Client: The target is an integrase from Bradyrhizobium, possibly just one domain: MNPKSKLYQPDHWRSRAEATRKKAEGLAYGKPRDRLLNVAIEYDKLARRAQEWQTRRSEDETWSEREL

The starting nanobody, numbered sequentially, is: EVQLQASGGGFVQPGGSLRLSCAASGYIGDVAAIGWFRQAPGKEREFVSAITMIPGGDTYYADSVKGRFTISRDNSKNTVYLQMNSLRAEDTATYYCAPGDLETILVNINEIDYWGQGTQVTVSS

Predicted complex (target, then binder):
């Protein structure tokens, strides 16, 4: 487990979602724009999963320290 | 730099099943997603399926394979699988796996710079 990996940092995914939405805002209404907005939604879901994972990892690290 | 190797292809009859493996060599701790892609002779490479590498991550499928293909990840985290059921002749292709971020894999596959060796899947009666 690498606690410094950006994949497990909710803000990494939120930043990706914001960048993707900003790119979509530069496009005319249509399917290309909608595809990017859908990807931004998926990045928001990953931010939630990273937050959930961080909560679980923090609990595990506390437990491991007690076992030393 | 991570390198991925696809394997498990073969010759199968229509309606049959195959399971492909995508094995990583090197560090994958920062790999956001792994995608499966395929290329039939004379056609452009196309997206098949993807999985995000965070625990509990989401899965994605091309419409043409939904309900027939299942992507999964080993708990040891260095191997991704593609279970292909109800295979059809149109699934005949060389299959590749590649790492990337979700936008690249789902929307901009032409931005993928490195493709490893593929594995051939041939569906014929």

Consultant: Every structure and effect on binding here is computed rather than measured, so treat each as a plausible guess.

Client: What does L102Y do? Leu102, in the nanobody's CDR3, rests against the target's Glu42 and Tyr43.

Consultant: The modelled interaction gets much weaker, and no reliable binding arrangement emerges. Tyrosine may be too bulky for this spot on the target's helix.

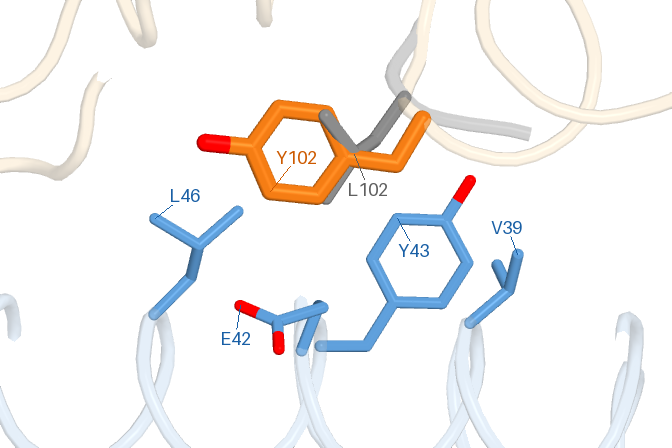
L102Y near target Val39, Glu42, Tyr43 and Leu46, with the old side chain gray, the new orange and target residues blue. Each close-up shows one of several predicted models, with close polar atoms joined by dashes; the text goes by what most predictions agree on, which may be fewer bonds.

Client: Next come T52I and D101S. Thr52 in CDR2 contacts the target's Leu46, while Asp101 in CDR3 forms a salt bridge with its Arg16.

Consultant: Computed binding goes down. Ile52 still meets Leu46, but Ser101 only grazes Arg16 and Tyr43, and CDR2 loses contacts with the target's Ala50 and Trp53. Either substitution could be responsible.

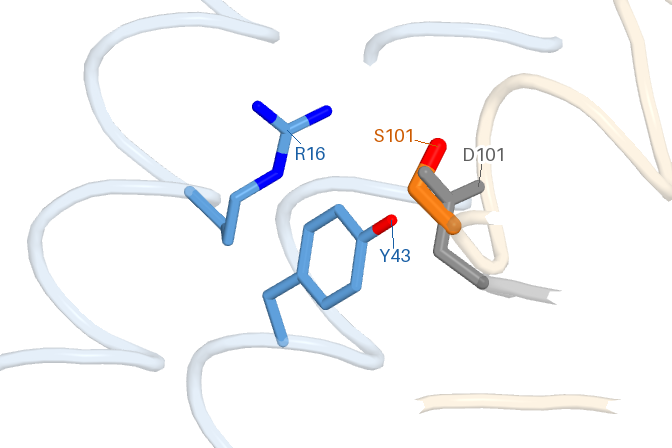
D101S beside target Arg16 and Tyr43.

Client: What about D101N alone, replacing that same partner of Arg16?

Consultant: Predicted binding is essentially unchanged, so the parent stays. Asn101 only brushes Arg16 and Tyr43, while the target's Lys23 switches partners from the nanobody's Glu103 to Glu111. The salt bridge at 101 seems dispensable.

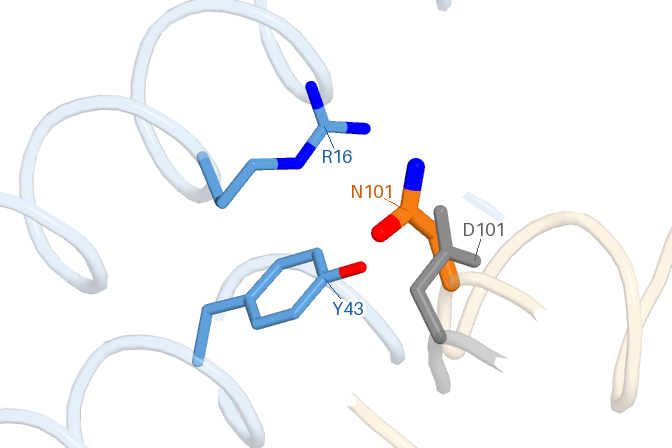
D101N beside target Arg16 and Tyr43.

Client: And P55I with D101W? Pro55 in CDR2 lies against the target's Tyr8 and Trp53, and Asp101 pairs with Arg16.

Consultant: This variant is predicted to bind more tightly and becomes the parent. Trp101 nestles against the target's His12, Trp13, Arg16 and Tyr43. Ile55 contacts Met1 and Tyr8, and its backbone hydrogen-bonds to Tyr8. A broad ring plausibly suits that largely aromatic patch, though the two substitutions' contributions cannot be separated.

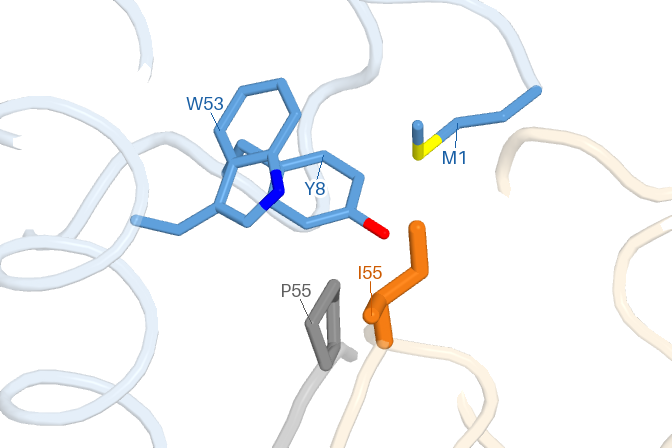
P55I with target Met1, Tyr8 and Trp53.

Client: How does D30G fare? In this parent, Asp30 in CDR1 hydrogen-bonds to the target's Ser5 and the backbone of its Lys6.

Consultant: It is predicted to destabilize the complex. Gly30 loses both bonds and hardly reaches the target's Leu7. The aspartate probably helps hold the target's N-terminal loop.

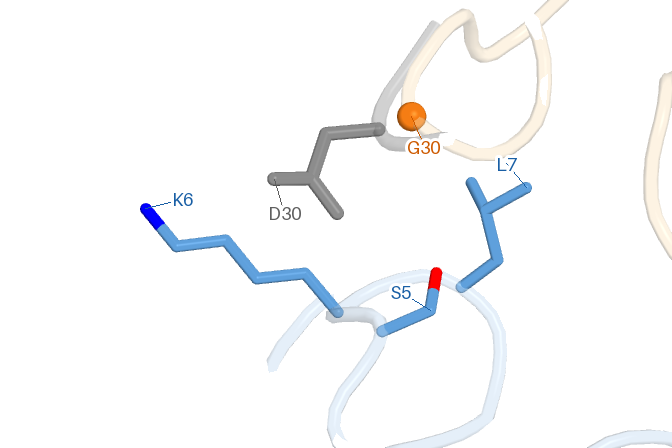
D30G with target Ser5, Lys6 and Leu7.

Client: What about L102P? Leu102 now leans on the target's Tyr43 and makes a backbone hydrogen bond to it.

Consultant: Computed binding drops sharply. The nanobody shifts, Pro102 meets the target's Val39 instead, and CDR1 loses its hydrogen bonds to Ser5 and Lys6. Proline restricts the backbone and lacks an amide hydrogen, either of which could upset the fit.

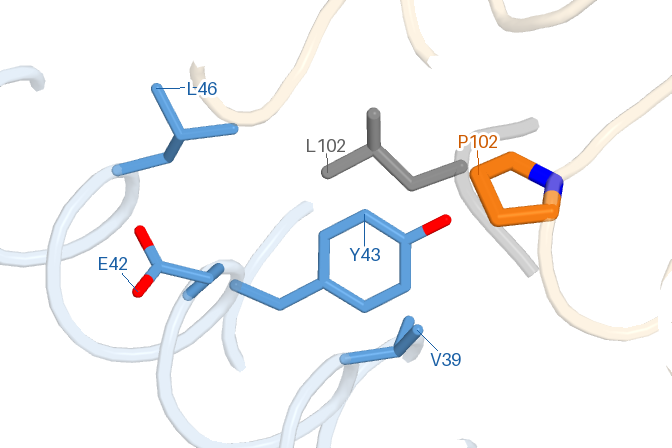
L102P among target Val39, Glu42, Tyr43 and Leu46.

Client: And E103N? Glu103 in CDR3 forms a salt bridge with the target's Arg16, and both contacts and hydrogen-bonds to its Tyr43.

Consultant: The variant is predicted to bind far more weakly, with no dependable placement on the target. Asparagine is shorter and neutral, so it presumably cannot serve both partners.

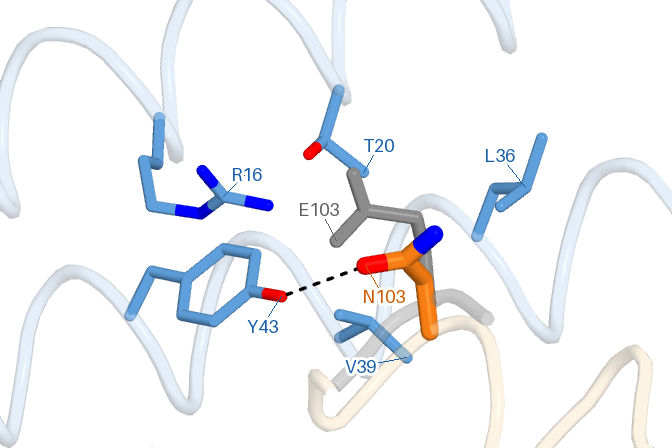
E103N near target Arg16, Thr20, Leu36, Val39 and Tyr43.

Client: Suppose we combine D58M and W101D. Asp58 in CDR2 pairs with the target's Arg49 but lies near its negatively charged Glu42. Trp101 covers His12, Trp13, Arg16 and Tyr43.

Consultant: The modelled interaction gets weaker. Met58 lies along the target's Lys45, Leu46 and Arg49, and Asp101 regains its salt bridge. Losing tryptophan's broad contact is the likely cost, which leaves methionine's own effect unknown.

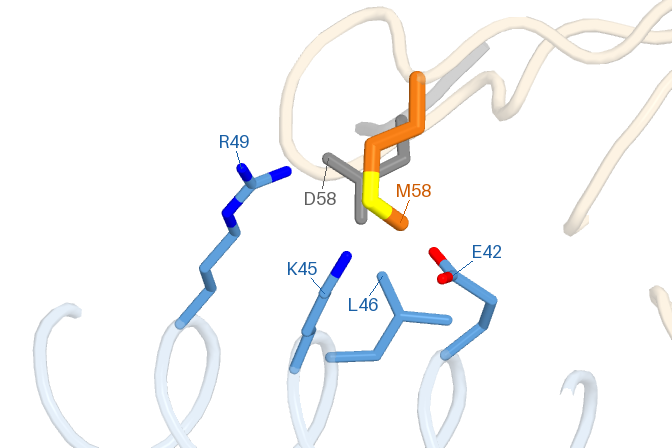
D58M with target Glu42, Lys45, Leu46 and Arg49.

Client: Then A32E with G57P? Ala32 in CDR1 sits against the target's Trp13, and Gly57 in CDR2 just skims its Arg49.

Consultant: Together they are predicted to destabilize the complex. Glu32 adds hydrogen bonds to the target's His12 and Tyr43 and a salt bridge with Arg16, but Pro57 makes no lasting contact, and the nanobody's Ile54 leaves Arg49 and Ala50. Proline may distort CDR2, or burying glutamate may cost more than its bonds repay.

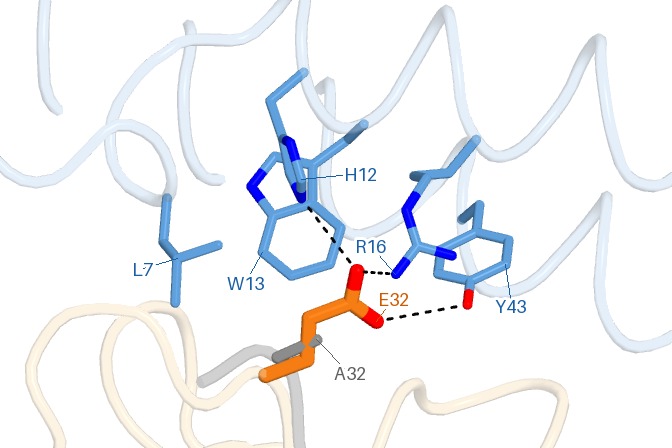
A32E with target Leu7, His12, Trp13, Arg16 and Tyr43.

Client: What happens with D58Q, where Asp58 sits between the target's attracting Arg49 and repelling Glu42?

Consultant: Computed binding goes up, and this variant is the new parent. Gln58 touches the target's Glu42, Lys45, Leu46 and Arg49 only lightly. Removing the repulsion apparently outweighs losing the salt bridge.

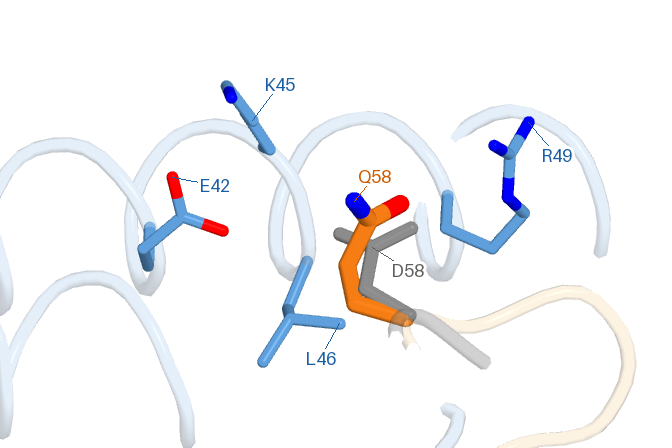
D58Q with target Glu42, Lys45, Leu46 and Arg49.

Client: And the reversions I55P and W101D? Ile55 contacts the target's Met1 and bonds through its backbone to Tyr8, while Trp101 spans His12, Trp13, Arg16 and Tyr43.

Consultant: The modelled interaction becomes much weaker. Pro55 touches Tyr8 without the hydrogen bond, Asp101 keeps only a salt bridge to Arg16, and CDR1 loses contacts with Lys6 and Trp13. This supports the value of Ile55 and Trp101 as a pair.

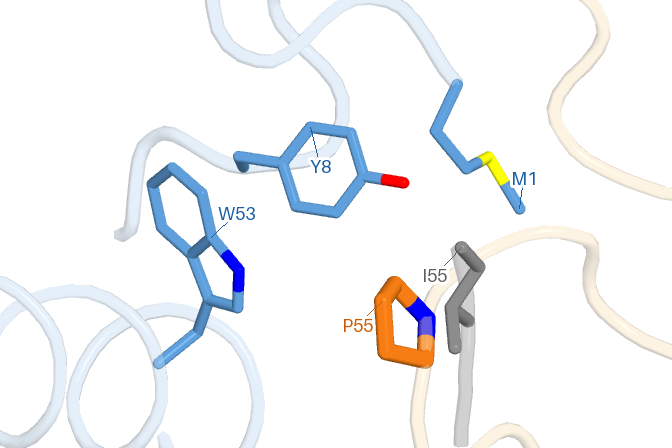
I55P with target Met1, Tyr8 and Trp53.

Client: How does L102Y do in this parent, where Leu102 has its contact and backbone bond with the target's Tyr43?

Consultant: Computed binding again falls steeply, with no credible arrangement of the complex. The substitutions gained elsewhere do not seem to make room for tyrosine.

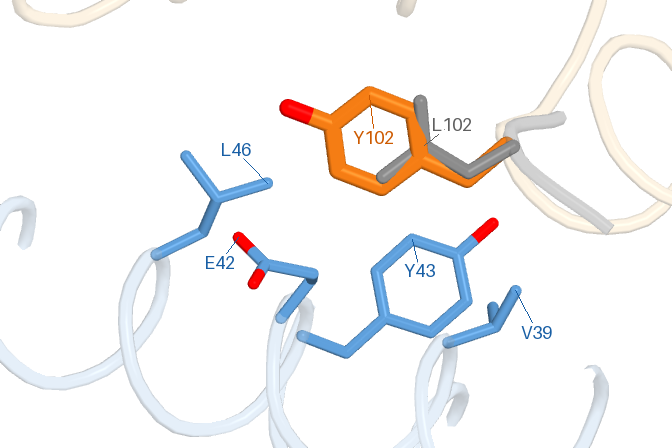
L102Y among target Val39, Glu42, Tyr43 and Leu46.

Client: And L102F, replacing that same leucine against Tyr43?

Consultant: It too is predicted to bind far more weakly, and cannot be placed reliably. Phenylalanine lacks tyrosine's hydroxyl, so the ring's size or shape is probably the obstacle.

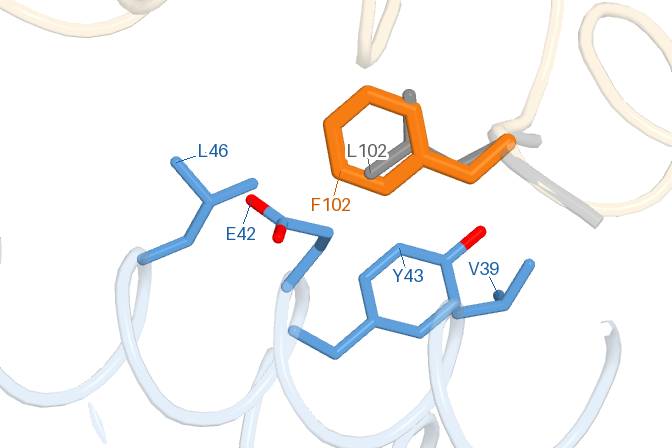
L102F among target Val39, Glu42, Tyr43 and Leu46.

Client: What about G29Y with E103L? Gly29 in CDR1 makes a backbone hydrogen bond to the target's Ser5, and Glu103 engages its Arg16 and Tyr43.

Consultant: The pair is predicted to destabilize the complex greatly, leaving no trustworthy structure. Leucine's side chain can form neither of glutamate's polar links, which may be explanation enough. The effect of Tyr29 cannot be separated out.

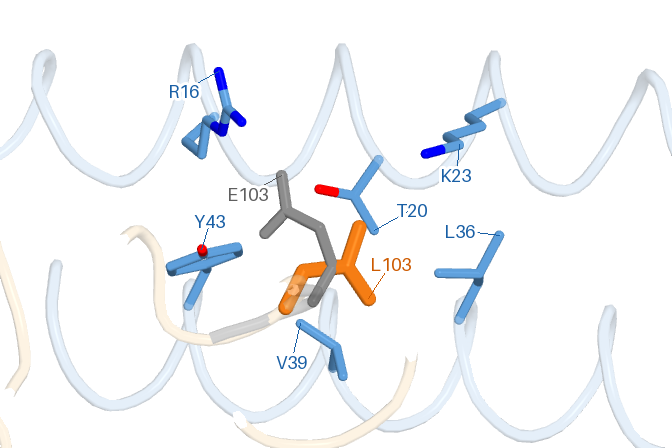
E103L laid onto the parent's pose, near target Arg16, Thr20, Lys23, Leu36, Val39 and Tyr43.

Client: And A32V with E111Q? Ala32 touches the target's Trp13, and Glu111 in CDR3 forms a salt bridge with its Lys23.

Consultant: Computed binding goes down a long way. Val32 still meets Trp13, but Gln111 has no stable partner, and the nanobody's Asp30 lets go of Lys6. The lost charge pair, crowding by valine, or both could be responsible.

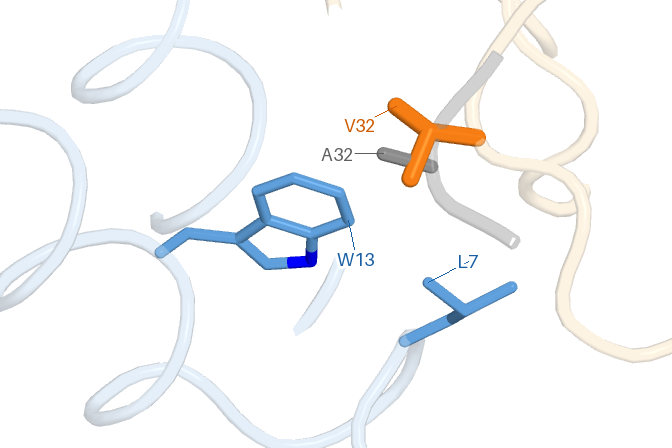
A32V beside target Leu7 and Trp13.

Client: What does G56Y do? Gly56 in CDR2 hydrogen-bonds through its backbone to the target's Arg49.

Consultant: The modelled interaction weakens greatly. Tyr56 keeps that bond and adds one to the target's Arg56, while the nanobody's Asp30 loses Lys6. These contacts hardly explain so large a drop; perhaps the loop needs glycine's backbone freedom.

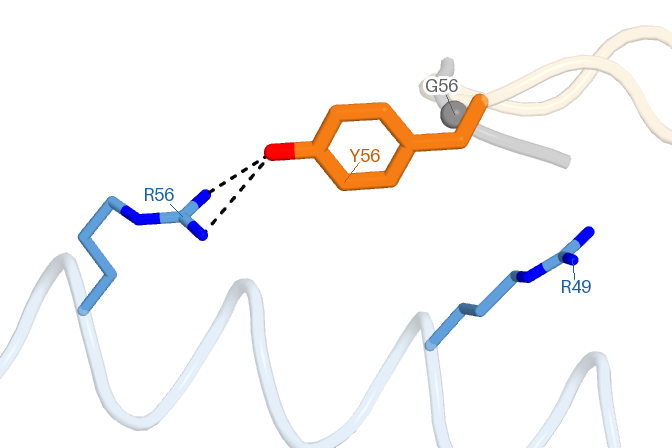
G56Y with target Arg49 and Arg56.

Client: And E103H, at the glutamate linking the target's Arg16 and Tyr43?

Consultant: This variant is predicted to bind much more weakly. His103 hydrogen-bonds to Tyr43, but the Arg16 salt bridge disappears, as do several contacts with the target's N-terminal loop. Every replacement tried here removes the negative charge, which suggests that the charge matters.

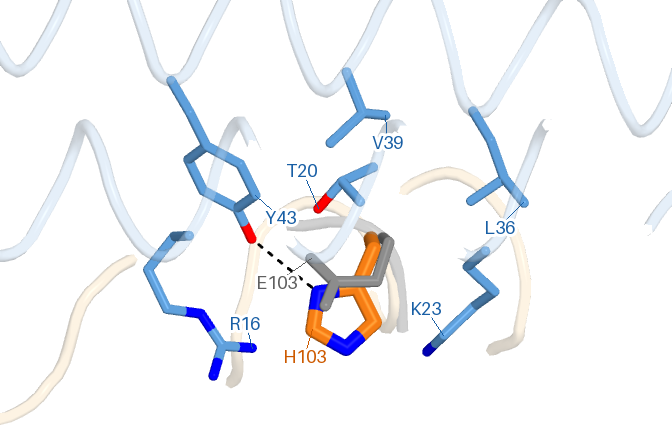
E103H near target Arg16, Thr20, Lys23, Leu36, Val39 and Tyr43.

Client: What about L102G, at the leucine resting on the target's Tyr43?

Consultant: Computed binding plunges, and no convincing complex forms. Glycine probably leaves a gap and loosens the loop. With the rings and proline, this suggests the site needs a nonpolar side chain of leucine's size and shape.

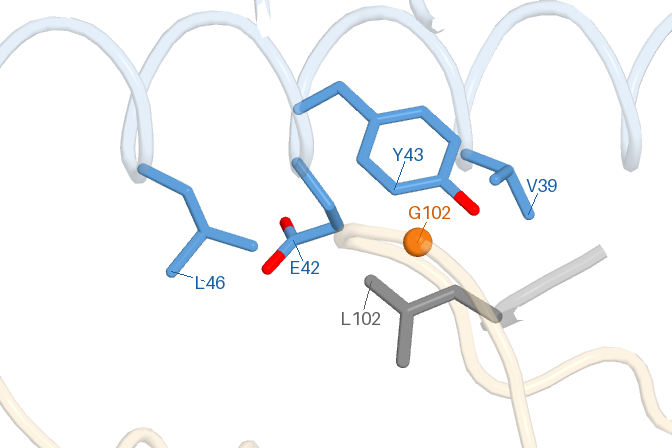
L102G laid onto the parent's pose, among target Val39, Glu42, Tyr43 and Leu46.

Client: And T52I together with L102G? Thr52 touches the target's Leu46, and Leu102 its Tyr43.

Consultant: The modelled interaction is far weaker than the parent's, again without a reliable arrangement. L102G does that alone, so we learn only that Ile52 does not rescue it.

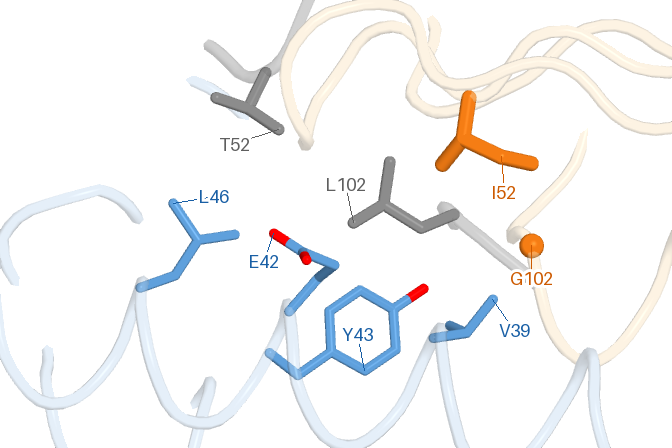
L102G, from the variant also carrying T52I, near target Val39, Glu42, Tyr43 and Leu46.

Client: Which design comes out best overall?

Consultant: The one carrying P55I, D58Q and D101W. It is predicted to bind far more tightly than the starting nanobody, though its modelled interface is only moderately certain.

Its sequence is: EVQLQASGGGFVQPGGSLRLSCAASGYIGDVAAIGWFRQAPGKEREFVSAITMIIGGQTYYADSVKGRFTISRDNSKNTVYLQMNSLRAEDTATYYCAPGWLETILVNINEIDYWGQGTQVTVSS

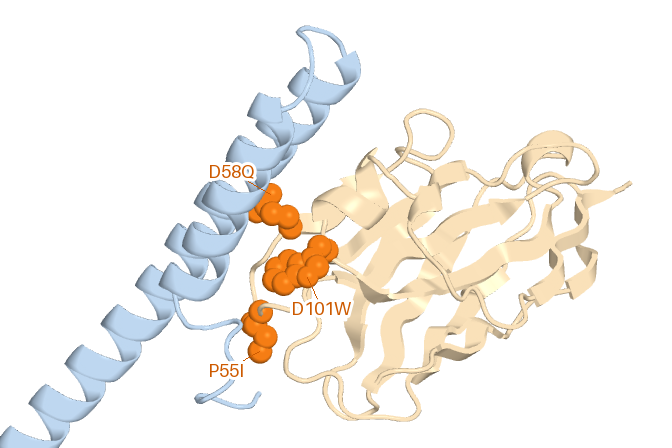
The whole final complex, with the target pale blue, the nanobody pale orange and side chains that differ from the start as orange spheres.

Client: So what does this target want from a binder?

Consultant: The predictions favor a CDR3 built around the target's Tyr43 and Arg16: leucine at 102, negatively charged glutamate at 103, and tryptophan at 101 reaching across to His12 and Trp13. In CDR2, they favor Ile55, gained alongside Trp101, against the target's N-terminal loop, glycine at 56, and neutral glutamine at 58 near the target's Glu42. In CDR1, Asp30 supplies hydrogen bonds to the target's Ser5 and Lys6. Keeping Ala32 small and Glu111 charged also looks prudent, though neither is varied alone.

They disfavor rings, proline or glycine at 102, losing the charge at 103, tyrosine at 56 and a negative charge at 58. Extra hydrogen bonds or salt bridges do not by themselves ensure tighter predicted binding.